Researcher: The binder covers a stretch of helix, loop and strand on an NAD(P)H-dependent oxidoreductase from Lentilactobacillus. It is a nanobody, numbered sequentially along the chain rather than by an antibody scheme.

The target sequence is: MKTILIFDHPYTLAASHNQPHFRSYSAAVAQKVIDHLHQKNINVDIIDLHQDKFDPVMHAEDLNNWRTKRSLNSQVDHYFNQLLQADQIIFVFPIWWELMPAMTKGFIDKVLSVNYSAMNDRASGNTK

The starting nanobody is: QVQLVESGGGLVQPGGSLRLSCVASGFTDLNGPFNWFRQAPGKEREFVAGVRGRYQSEYYADSVKGRFTVSRDDAKNTVYLQMNSLKPEDTGVYYCKRLDDYWFEFLWGQGTQVTVSS

Predicted structure:
Amino acid sequence: MKTILIFDHPYTLAASHNQPHFRSYSAAVAQKVIDHLHQKNINVDIIDLHQDKFDPVMHAEDLNNWRTKRSLNSQVDHYFNQLLQADQIIFVFPIWWELMPAMTKGFIDKVLSVNYSAMNDRASGNTK
Amino acid sequence: QVQLVESGGGLVQPGGSLRLSCVASGFTDLNGPFNWFRQAPGKEREFVAGVRGRYQSEYYADSVKGRFTVSRDDAKNTVYLQMNSLKPEDTGVYYCKRLDDYWFEFLWGQGTQVTVSS
Repeated sequence: MKTILIFDHPYTLAASHNQPHFRSYSAAVAQKVIDHLHQKNINVDIIDLHQDKFDPVMHAEDLNNWRTKRSLNSQVDHYFNQLLQADQIIFVFPIWWELMPAMTKGFIDKVLSVNYSAMNDRASGNTK
Repeated sequence: QVQLVESGGGLVQPGGSLRLSCVASGFTDLNGPFNWFRQAPGKEREFVAGVRGRYQSEYYADSVKGRFTVSRDDAKNTVYLQMNSLKPEDTGVYYCKRLDDYWFEFLWGQGTQVTVSS
């Protein structure tokens, strides 16, 4: 069994020790999840969106690539290929104003292609 | 309660065809990726074919390109794998994997056996 853990916090999972202390509750939660999975002999791969400098924005070129059925970019393709190998996905992120952070939302939109359908060409002028 | 059920497997001669179905029960729409995987005895599960999302392109493992085609019937909440020009190396249990876009979790079927034997 293989789990992908998607981590989203500006301080990253490996909080810096060279600045005023940057504590992250999300990093503590993520570490507990990782430790629990390791105790159960479950493989876990980590995607740290801030560490990877993931671009959460759906640019006009991304929409054009989607409309013409081309891949968005190599980073998105790499993430999607990791998910193909996974049995489980876990998201760890802080709640920003009762919503998920922008990077997590962008990951869902661009890599999973789920919310793009809900946001869709219809929101840009279609009636569907 | 929410489950995927594969069907359409069986025994077929090399060069034959099969069409696999994966029916989702307990939901009306899935917009995320769906994928077909297969597992031969003693081997790891491998990707076969899929669609990244409802409006996204199809993609195929190199070993099946030109022989297999994915499709969907949204009215029946069903996805298909059309398998043509089957080879003994295509033998295995075929699994449907879909993303539940409400709970953001992967759903797996229990599999359907495909046997290609001369």

Modeller: Every structure and outcome here is a model's prediction, with nothing measured. Each round is compared with the reference, the best design so far.

Researcher: What happens with R52Y and R54S, both in CDR2?

Modeller: The design ranks far lower, with no reliable placement on the target. The binder's Arg52 had formed a salt bridge with the target's Asp77 and rested on Phe80, while Arg54 only grazed Ser117. Losing that charge pair may contribute, but the two changes cannot be separated.

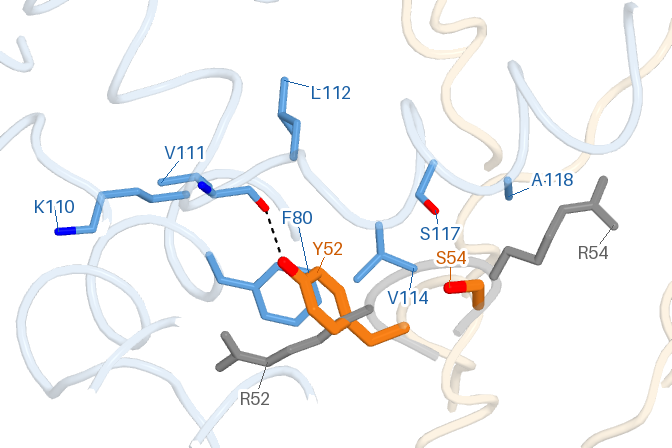
R52Y and R54S near the target's Phe80, Leu112 and Ser117, with old side chains gray, new ones orange and target residues blue. Each close-up shows one of several predicted models, with close polar atoms joined by dashes; a bond that most other predictions lack is treated as absent in the text.

Researcher: And W103T, F104W and E105R in CDR3?

Modeller: The modelled interface improves, and this becomes the reference. The binder's Phe104 lay against the target's Ile108. Trp104 also reaches Ile89, Phe91 and Leu112, and makes a backbone hydrogen bond with Ile89, so its larger ring plausibly covers this hydrophobic patch better. The binder's Arg105 hydrogen-bonds to the target's Gln88, where glutamate only brushed Ile89. Position 103 makes no lasting contact either way. The binder shifts, giving up its Arg45 salt bridge to the target's Asp87.

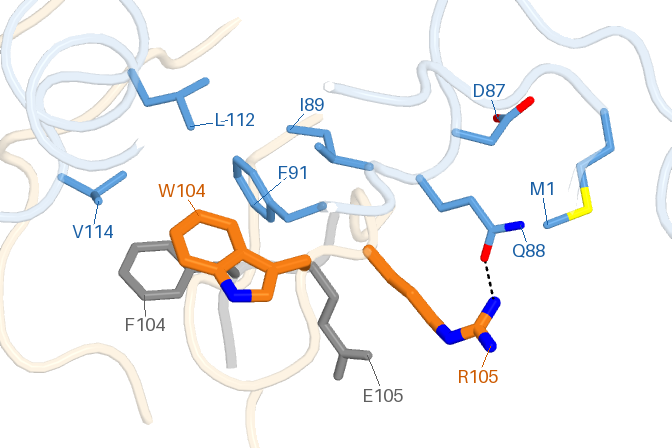
F104W and E105R beside the target's Gln88, Ile89, Phe91 and Leu112.

Researcher: What about Y59E in CDR2, with L99A and R105T in CDR3?

Modeller: That ranks much lower, and no dependable pose emerges. The binder's Tyr59 had covered the target's Phe80 and Leu84, Leu99 had met Ile89 and Leu112, and Arg105 had bonded to Gln88. All three replacements are smaller, and glutamate brings charge to a greasy surface, so several losses may add up.

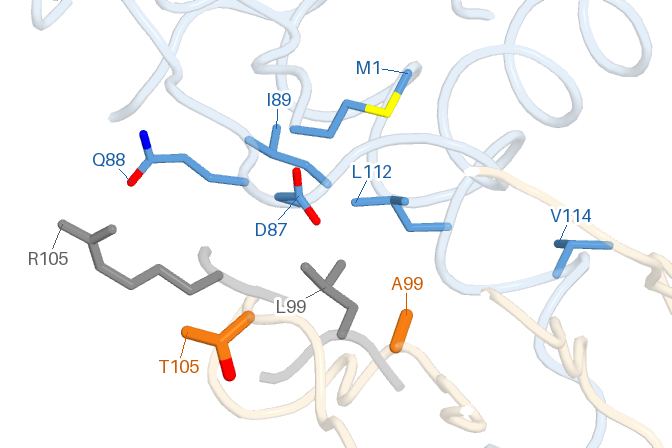
L99A and R105T near the target's Gln88, Ile89 and Leu112.

Researcher: How do G32Y in CDR1 and S57G and Y59F in CDR2 fare?

Modeller: The ranking is essentially unchanged, so the reference stays. The binder's Tyr32 settles against the target's Leu112 and Ser113, which glycine hardly reached. But in the shifted pose, Gly57 lacks serine's contact with the target's Lys69, and Phe59 only skims Leu84 and leaves Phe80. Gains and losses may cancel.

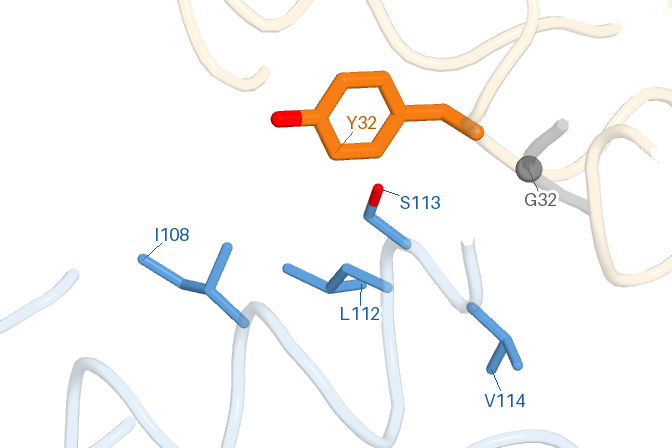
G32Y beside the target's Leu112, Ser113 and Val114.

Researcher: Suppose we take P33Y in CDR1 and W104L in CDR3?

Modeller: The modelled interface deteriorates. The binder's Leu104 keeps the backbone bond to the target's Ile89, but of tryptophan's four packing partners only Phe91 remains. Tyr33 keeps proline's contact with the target's Phe80 and loses Leu112. Thinner hydrophobic coverage is a likely cause, though either change could be responsible.

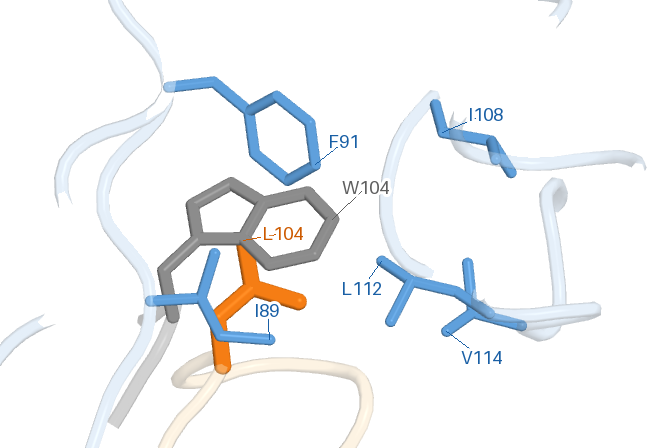
W104L among the target's Ile89, Phe91, Ile108 and Leu112.

Researcher: What do R52V and Y55R do in CDR2?

Modeller: They rank higher and carry forward into a new reference. The binder's Val52 stays on the target's Phe80 without the Asp77 salt bridge, so that bridge is dispensable in this combination. Tyr55 had touched the target's Trp66 and Tyr116. Arg55 lies along Trp66, Leu72 and Ser113 and hydrogen-bonds to the Lys110 backbone, as suits a long chain with a polar tip. The pose shifts, bringing the binder's framework residues Phe37 and Phe47 onto the target's Leu84 and Phe80, respectively.

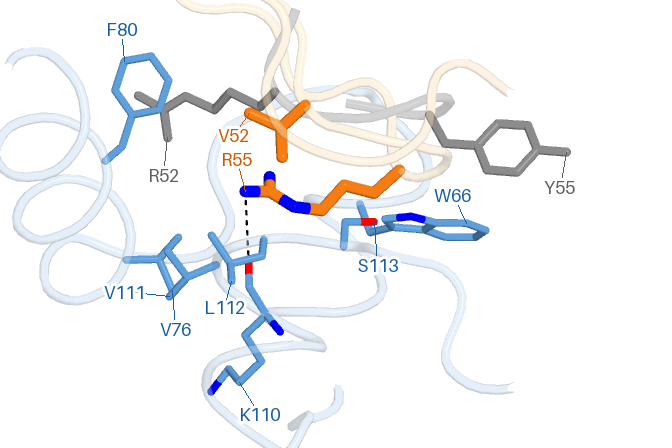
Y55R and R52V near the target's Trp66, Phe80, Lys110 and Ser113.

Researcher: Then D29K in CDR1 with R55Q in CDR2?

Modeller: The modelled interface deteriorates sharply. The binder's Gln55 retains only the target's Trp66, perhaps because it is too short for arginine's other contacts. Lys29 has no stable partner, where aspartate had grazed the target's Asn115. The binder also moves, and its Asn35 and Phe47 come off the target's Phe80.

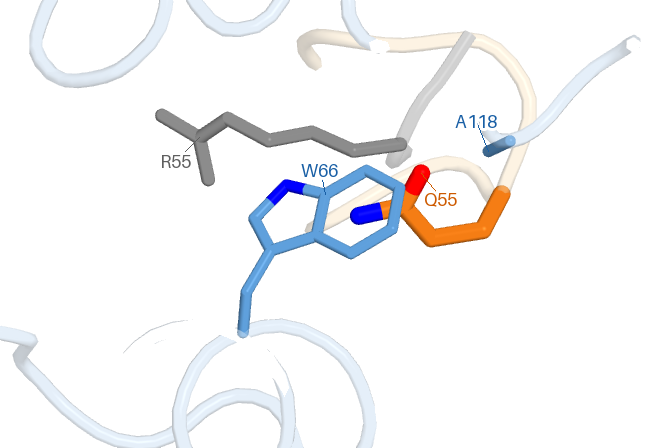
R55Q near the target's Trp66 and Ala118, with the old binder laid onto the new pose.

Researcher: What of N31D, R55Y and K97M, one in each CDR?

Modeller: They rank far lower, leaving the pose uncertain. The binder's Lys97 had hydrogen-bonded to the backbone of the target's Leu84 and Ala86, which methionine's side chain cannot do. Arg55's bond to the target's Lys110 is also at stake, although earlier designs docked with tyrosine there. Asn31 had only light contact around the target's Val114.

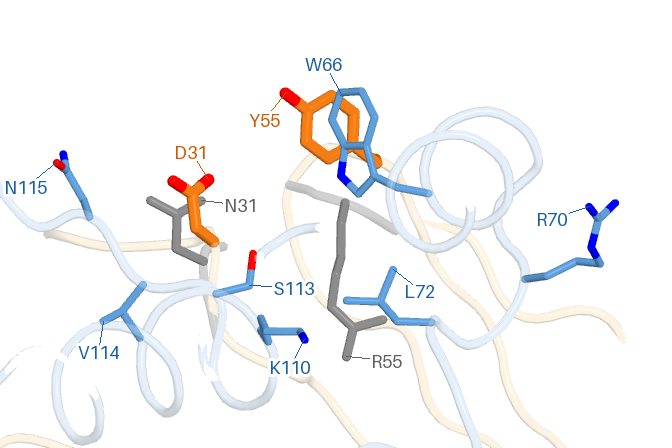
R55Y and N31D near the target's Trp66, Lys110 and Asn115, with the variant laid onto the earlier pose.

Researcher: And arginines in CDR2 and CDR3, Y59R and L99R?

Modeller: The ranking falls a long way, with no trustworthy pose. In the reference, the binder's Tyr59 rests on the target's Ser71 and Phe80 and hydrogen-bonds to Asp77, while Leu99 sits against Ile89 and Leu112. A charge between those two aliphatic residues is probably costly.

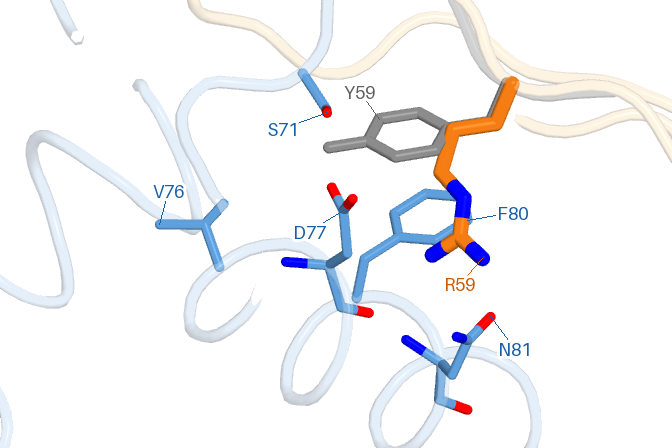
Y59R near the target's Ser71, Asp77 and Phe80, with the variant laid onto the earlier pose.

Researcher: How about N31S in CDR1, with L99A and R105K in CDR3?

Modeller: This ranks much lower, and the model cannot settle on a pose. The binder's Asn31 was peripheral, and Lys105 keeps arginine's charge, though perhaps not its bond to the target's Gln88. I suspect Ala99 is too small to span the target's Ile89 and Leu112, but it is not tested alone.

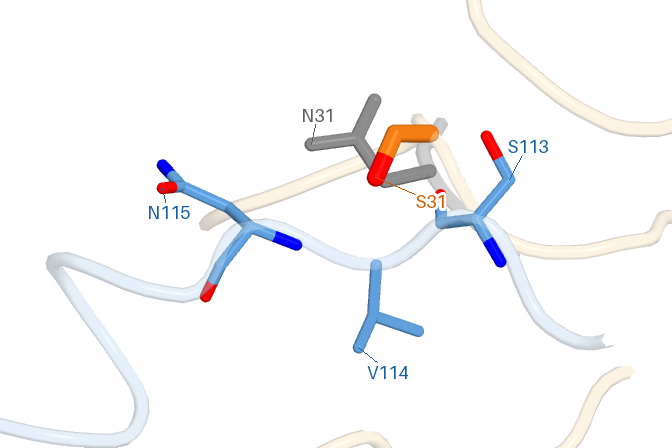
N31S near the target's Ser113, Val114 and Asn115, with the variant laid onto the earlier pose.

Researcher: What follows from Y102T, R105N and F106Y in CDR3?

Modeller: A far lower rank, and no convincing placement. The binder's Tyr102 had leaned on the target's Arg122, and Arg105 on Gln88. Phe106 had covered the target's Ala86, Asp87 and Ile89, with a backbone bond to Asp87. Two shorter side chains and an added hydroxyl may together unsettle this loop.

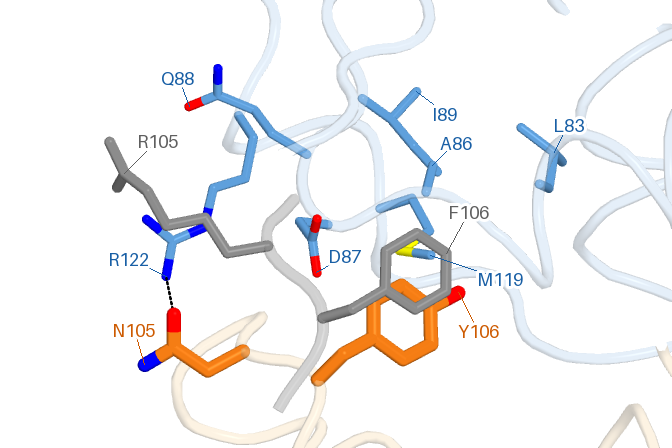
F106Y and R105N beside the target's Ala86, Asp87, Gln88 and Ile89.

Researcher: And E58L in CDR2 with L99F in CDR3?

Modeller: Together they rank far lower, without a credible pose. The binder's Glu58 had bonded to the target's Lys69 through the backbone, which leucine could also do, so that contact does not explain the result. Phe99 stays hydrophobic, but its ring may fit poorly against the target's Ile89 and Leu112.

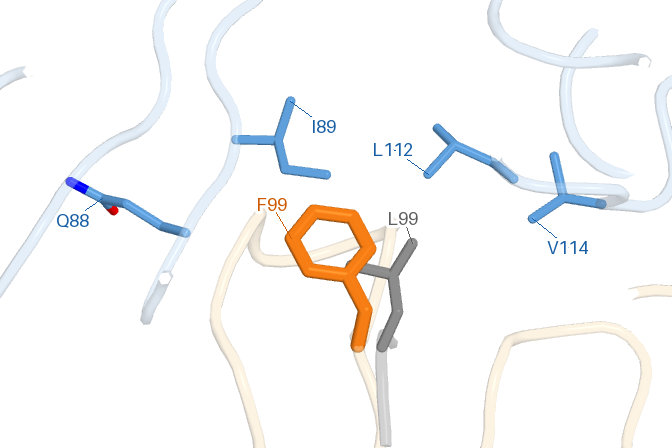
L99F near the target's Ile89 and Leu112, with the variant laid onto the earlier pose.

Researcher: What does the model make of R55W in CDR2 and K97T in CDR3?

Modeller: It ranks the pair much lower and finds no firm pose. The binder loses two long, positive side chains that had bonded to the target's backbone, Arg55 at Lys110 and Lys97 at Leu84 and Ala86. Rigid tryptophan and short threonine probably cannot reproduce that reach.

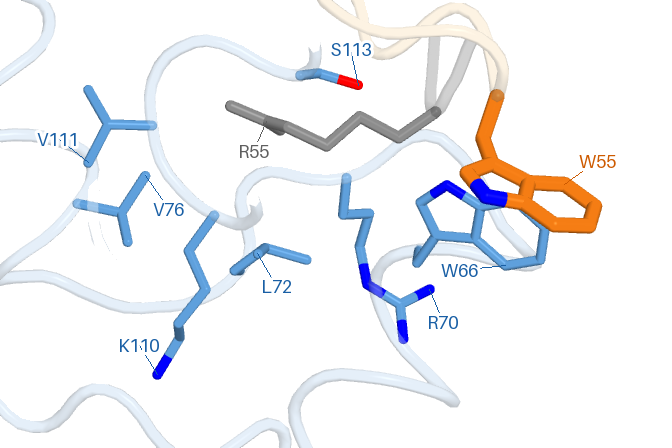
R55W near the target's Trp66, Leu72 and Lys110, with the variant laid onto the earlier pose.

Researcher: How do G53Y and R55L in CDR2 compare?

Modeller: They rank well below the reference, with the placement unresolved. The binder's Gly53 only brushed the target's Ser113, and a tyrosine could crowd that spot or strain the loop. Leu55 has no side-chain donor to replace arginine's bond to the target's Lys110.

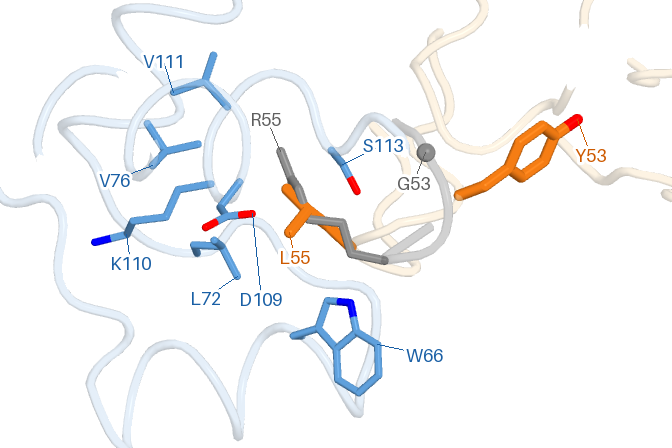
R55L and G53Y near the target's Trp66, Lys110 and Ser113, with the variant laid onto the earlier pose.

Researcher: What about Q56G in CDR2 and D101A in CDR3?

Modeller: The modelled interface improves, making this the reference. The binder's Gly56 largely gives up glutamine's contact with the target's Lys69, and Glu58 now forms a salt bridge with that lysine, possibly because there is more room. Ala101 keeps aspartate's contact with the target's hydrophobic Val114 but drops the salt bridge to Arg122. The binder's Arg55 also loses the target's Trp66 and Lys110, so the contacts only partly explain the gain.

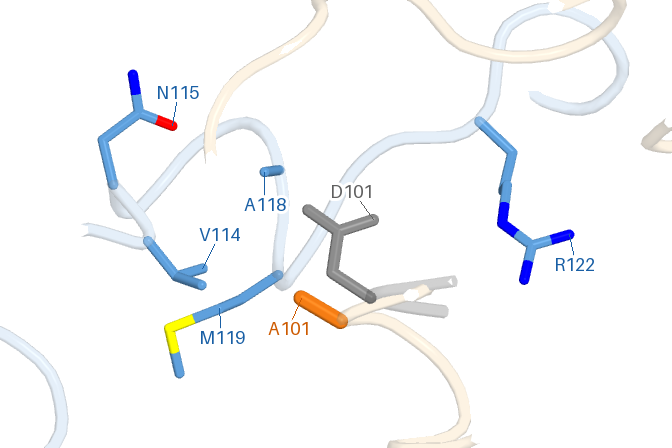
D101A beside the target's Val114, Met119 and Arg122.

Researcher: And Y59L in CDR2 with F106Y in CDR3?

Modeller: Here the modelled interface deteriorates greatly. The binder's Leu59 loses tyrosine's hold on the target's Ser71, Asp77 and Phe80, merely skimming Asn81 and Leu84. Tyr106 keeps phenylalanine's packing but not the backbone bond to the target's Asp87. As the pose shifts, the binder's Ser57 and Glu58 lose their bonds to the target's Arg70 and Lys69 backbone.

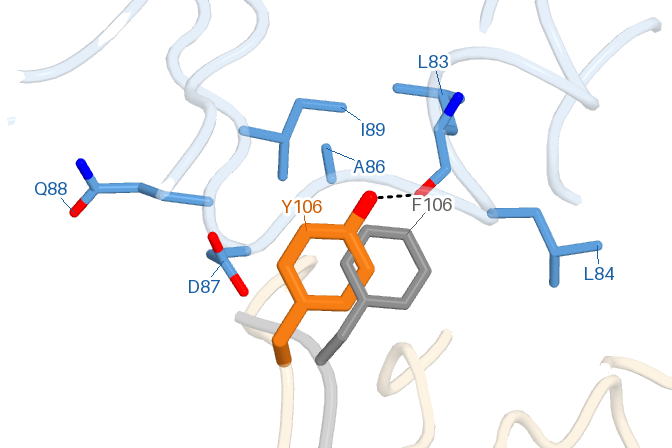
F106Y beside the target's Ala86, Asp87 and Ile89.

Researcher: Which design comes out best overall?

Modeller: The one carrying R52V, Y55R, Q56G, D101A, W103T, F104W and E105R. It ranks far higher than the start, with a confidently predicted interface.

Its sequence is: QVQLVESGGGLVQPGGSLRLSCVASGFTDLNGPFNWFRQAPGKEREFVAGVVGRRGSEYYADSVKGRFTVSRDDAKNTVYLQMNSLKPEDTGVYYCKRLDAYTWRFLWGQGTQVTVSS

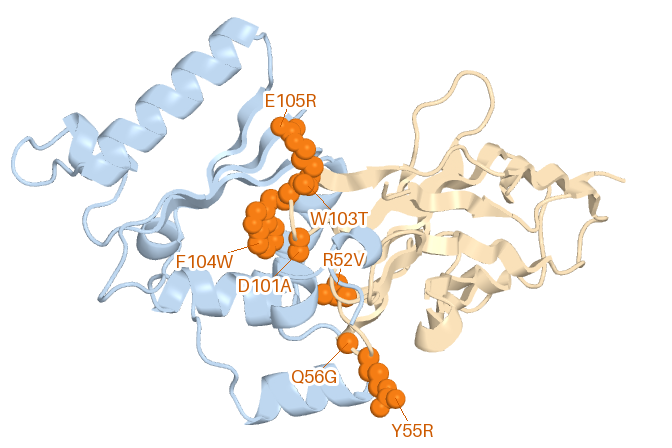
The final complex, with the target pale blue, the binder pale orange and side chains that differ from the start as orange spheres.

Researcher: So what does this target want from a binder?

Modeller: The predictions favor hydrophobic coverage edged with hydrogen bonds, though every round combines changes, so individual preferences are inferences. In CDR3, they favor a large aromatic at 104 for the target's Ile89, Phe91 and Leu112, leucine at 99 for Ile89, and phenylalanine at 106 beside Ala86 and Asp87. Lysine at 97 reaches the target's backbone, and arginine at 105 reaches Gln88.

Elsewhere, the binder's Phe37, Phe47 and Val52 cover the target's Phe80 and Leu84 between them. Tyrosine at 59 supplies both a ring for Phe80 and a hydroxyl for Asp77, glutamate at 58 pairs with Lys69, and small residues suit 56 and 101. Arginine at 55 is favored because every round replacing it ranks far lower, although its earlier contacts do not all persist.

The predictions argue against shrinking, enlarging or charging Leu99, replacing Lys97, putting a non-aromatic residue at 59, or adding a hydroxyl at 106. They do not require keeping every salt bridge, since each improving round gives one up.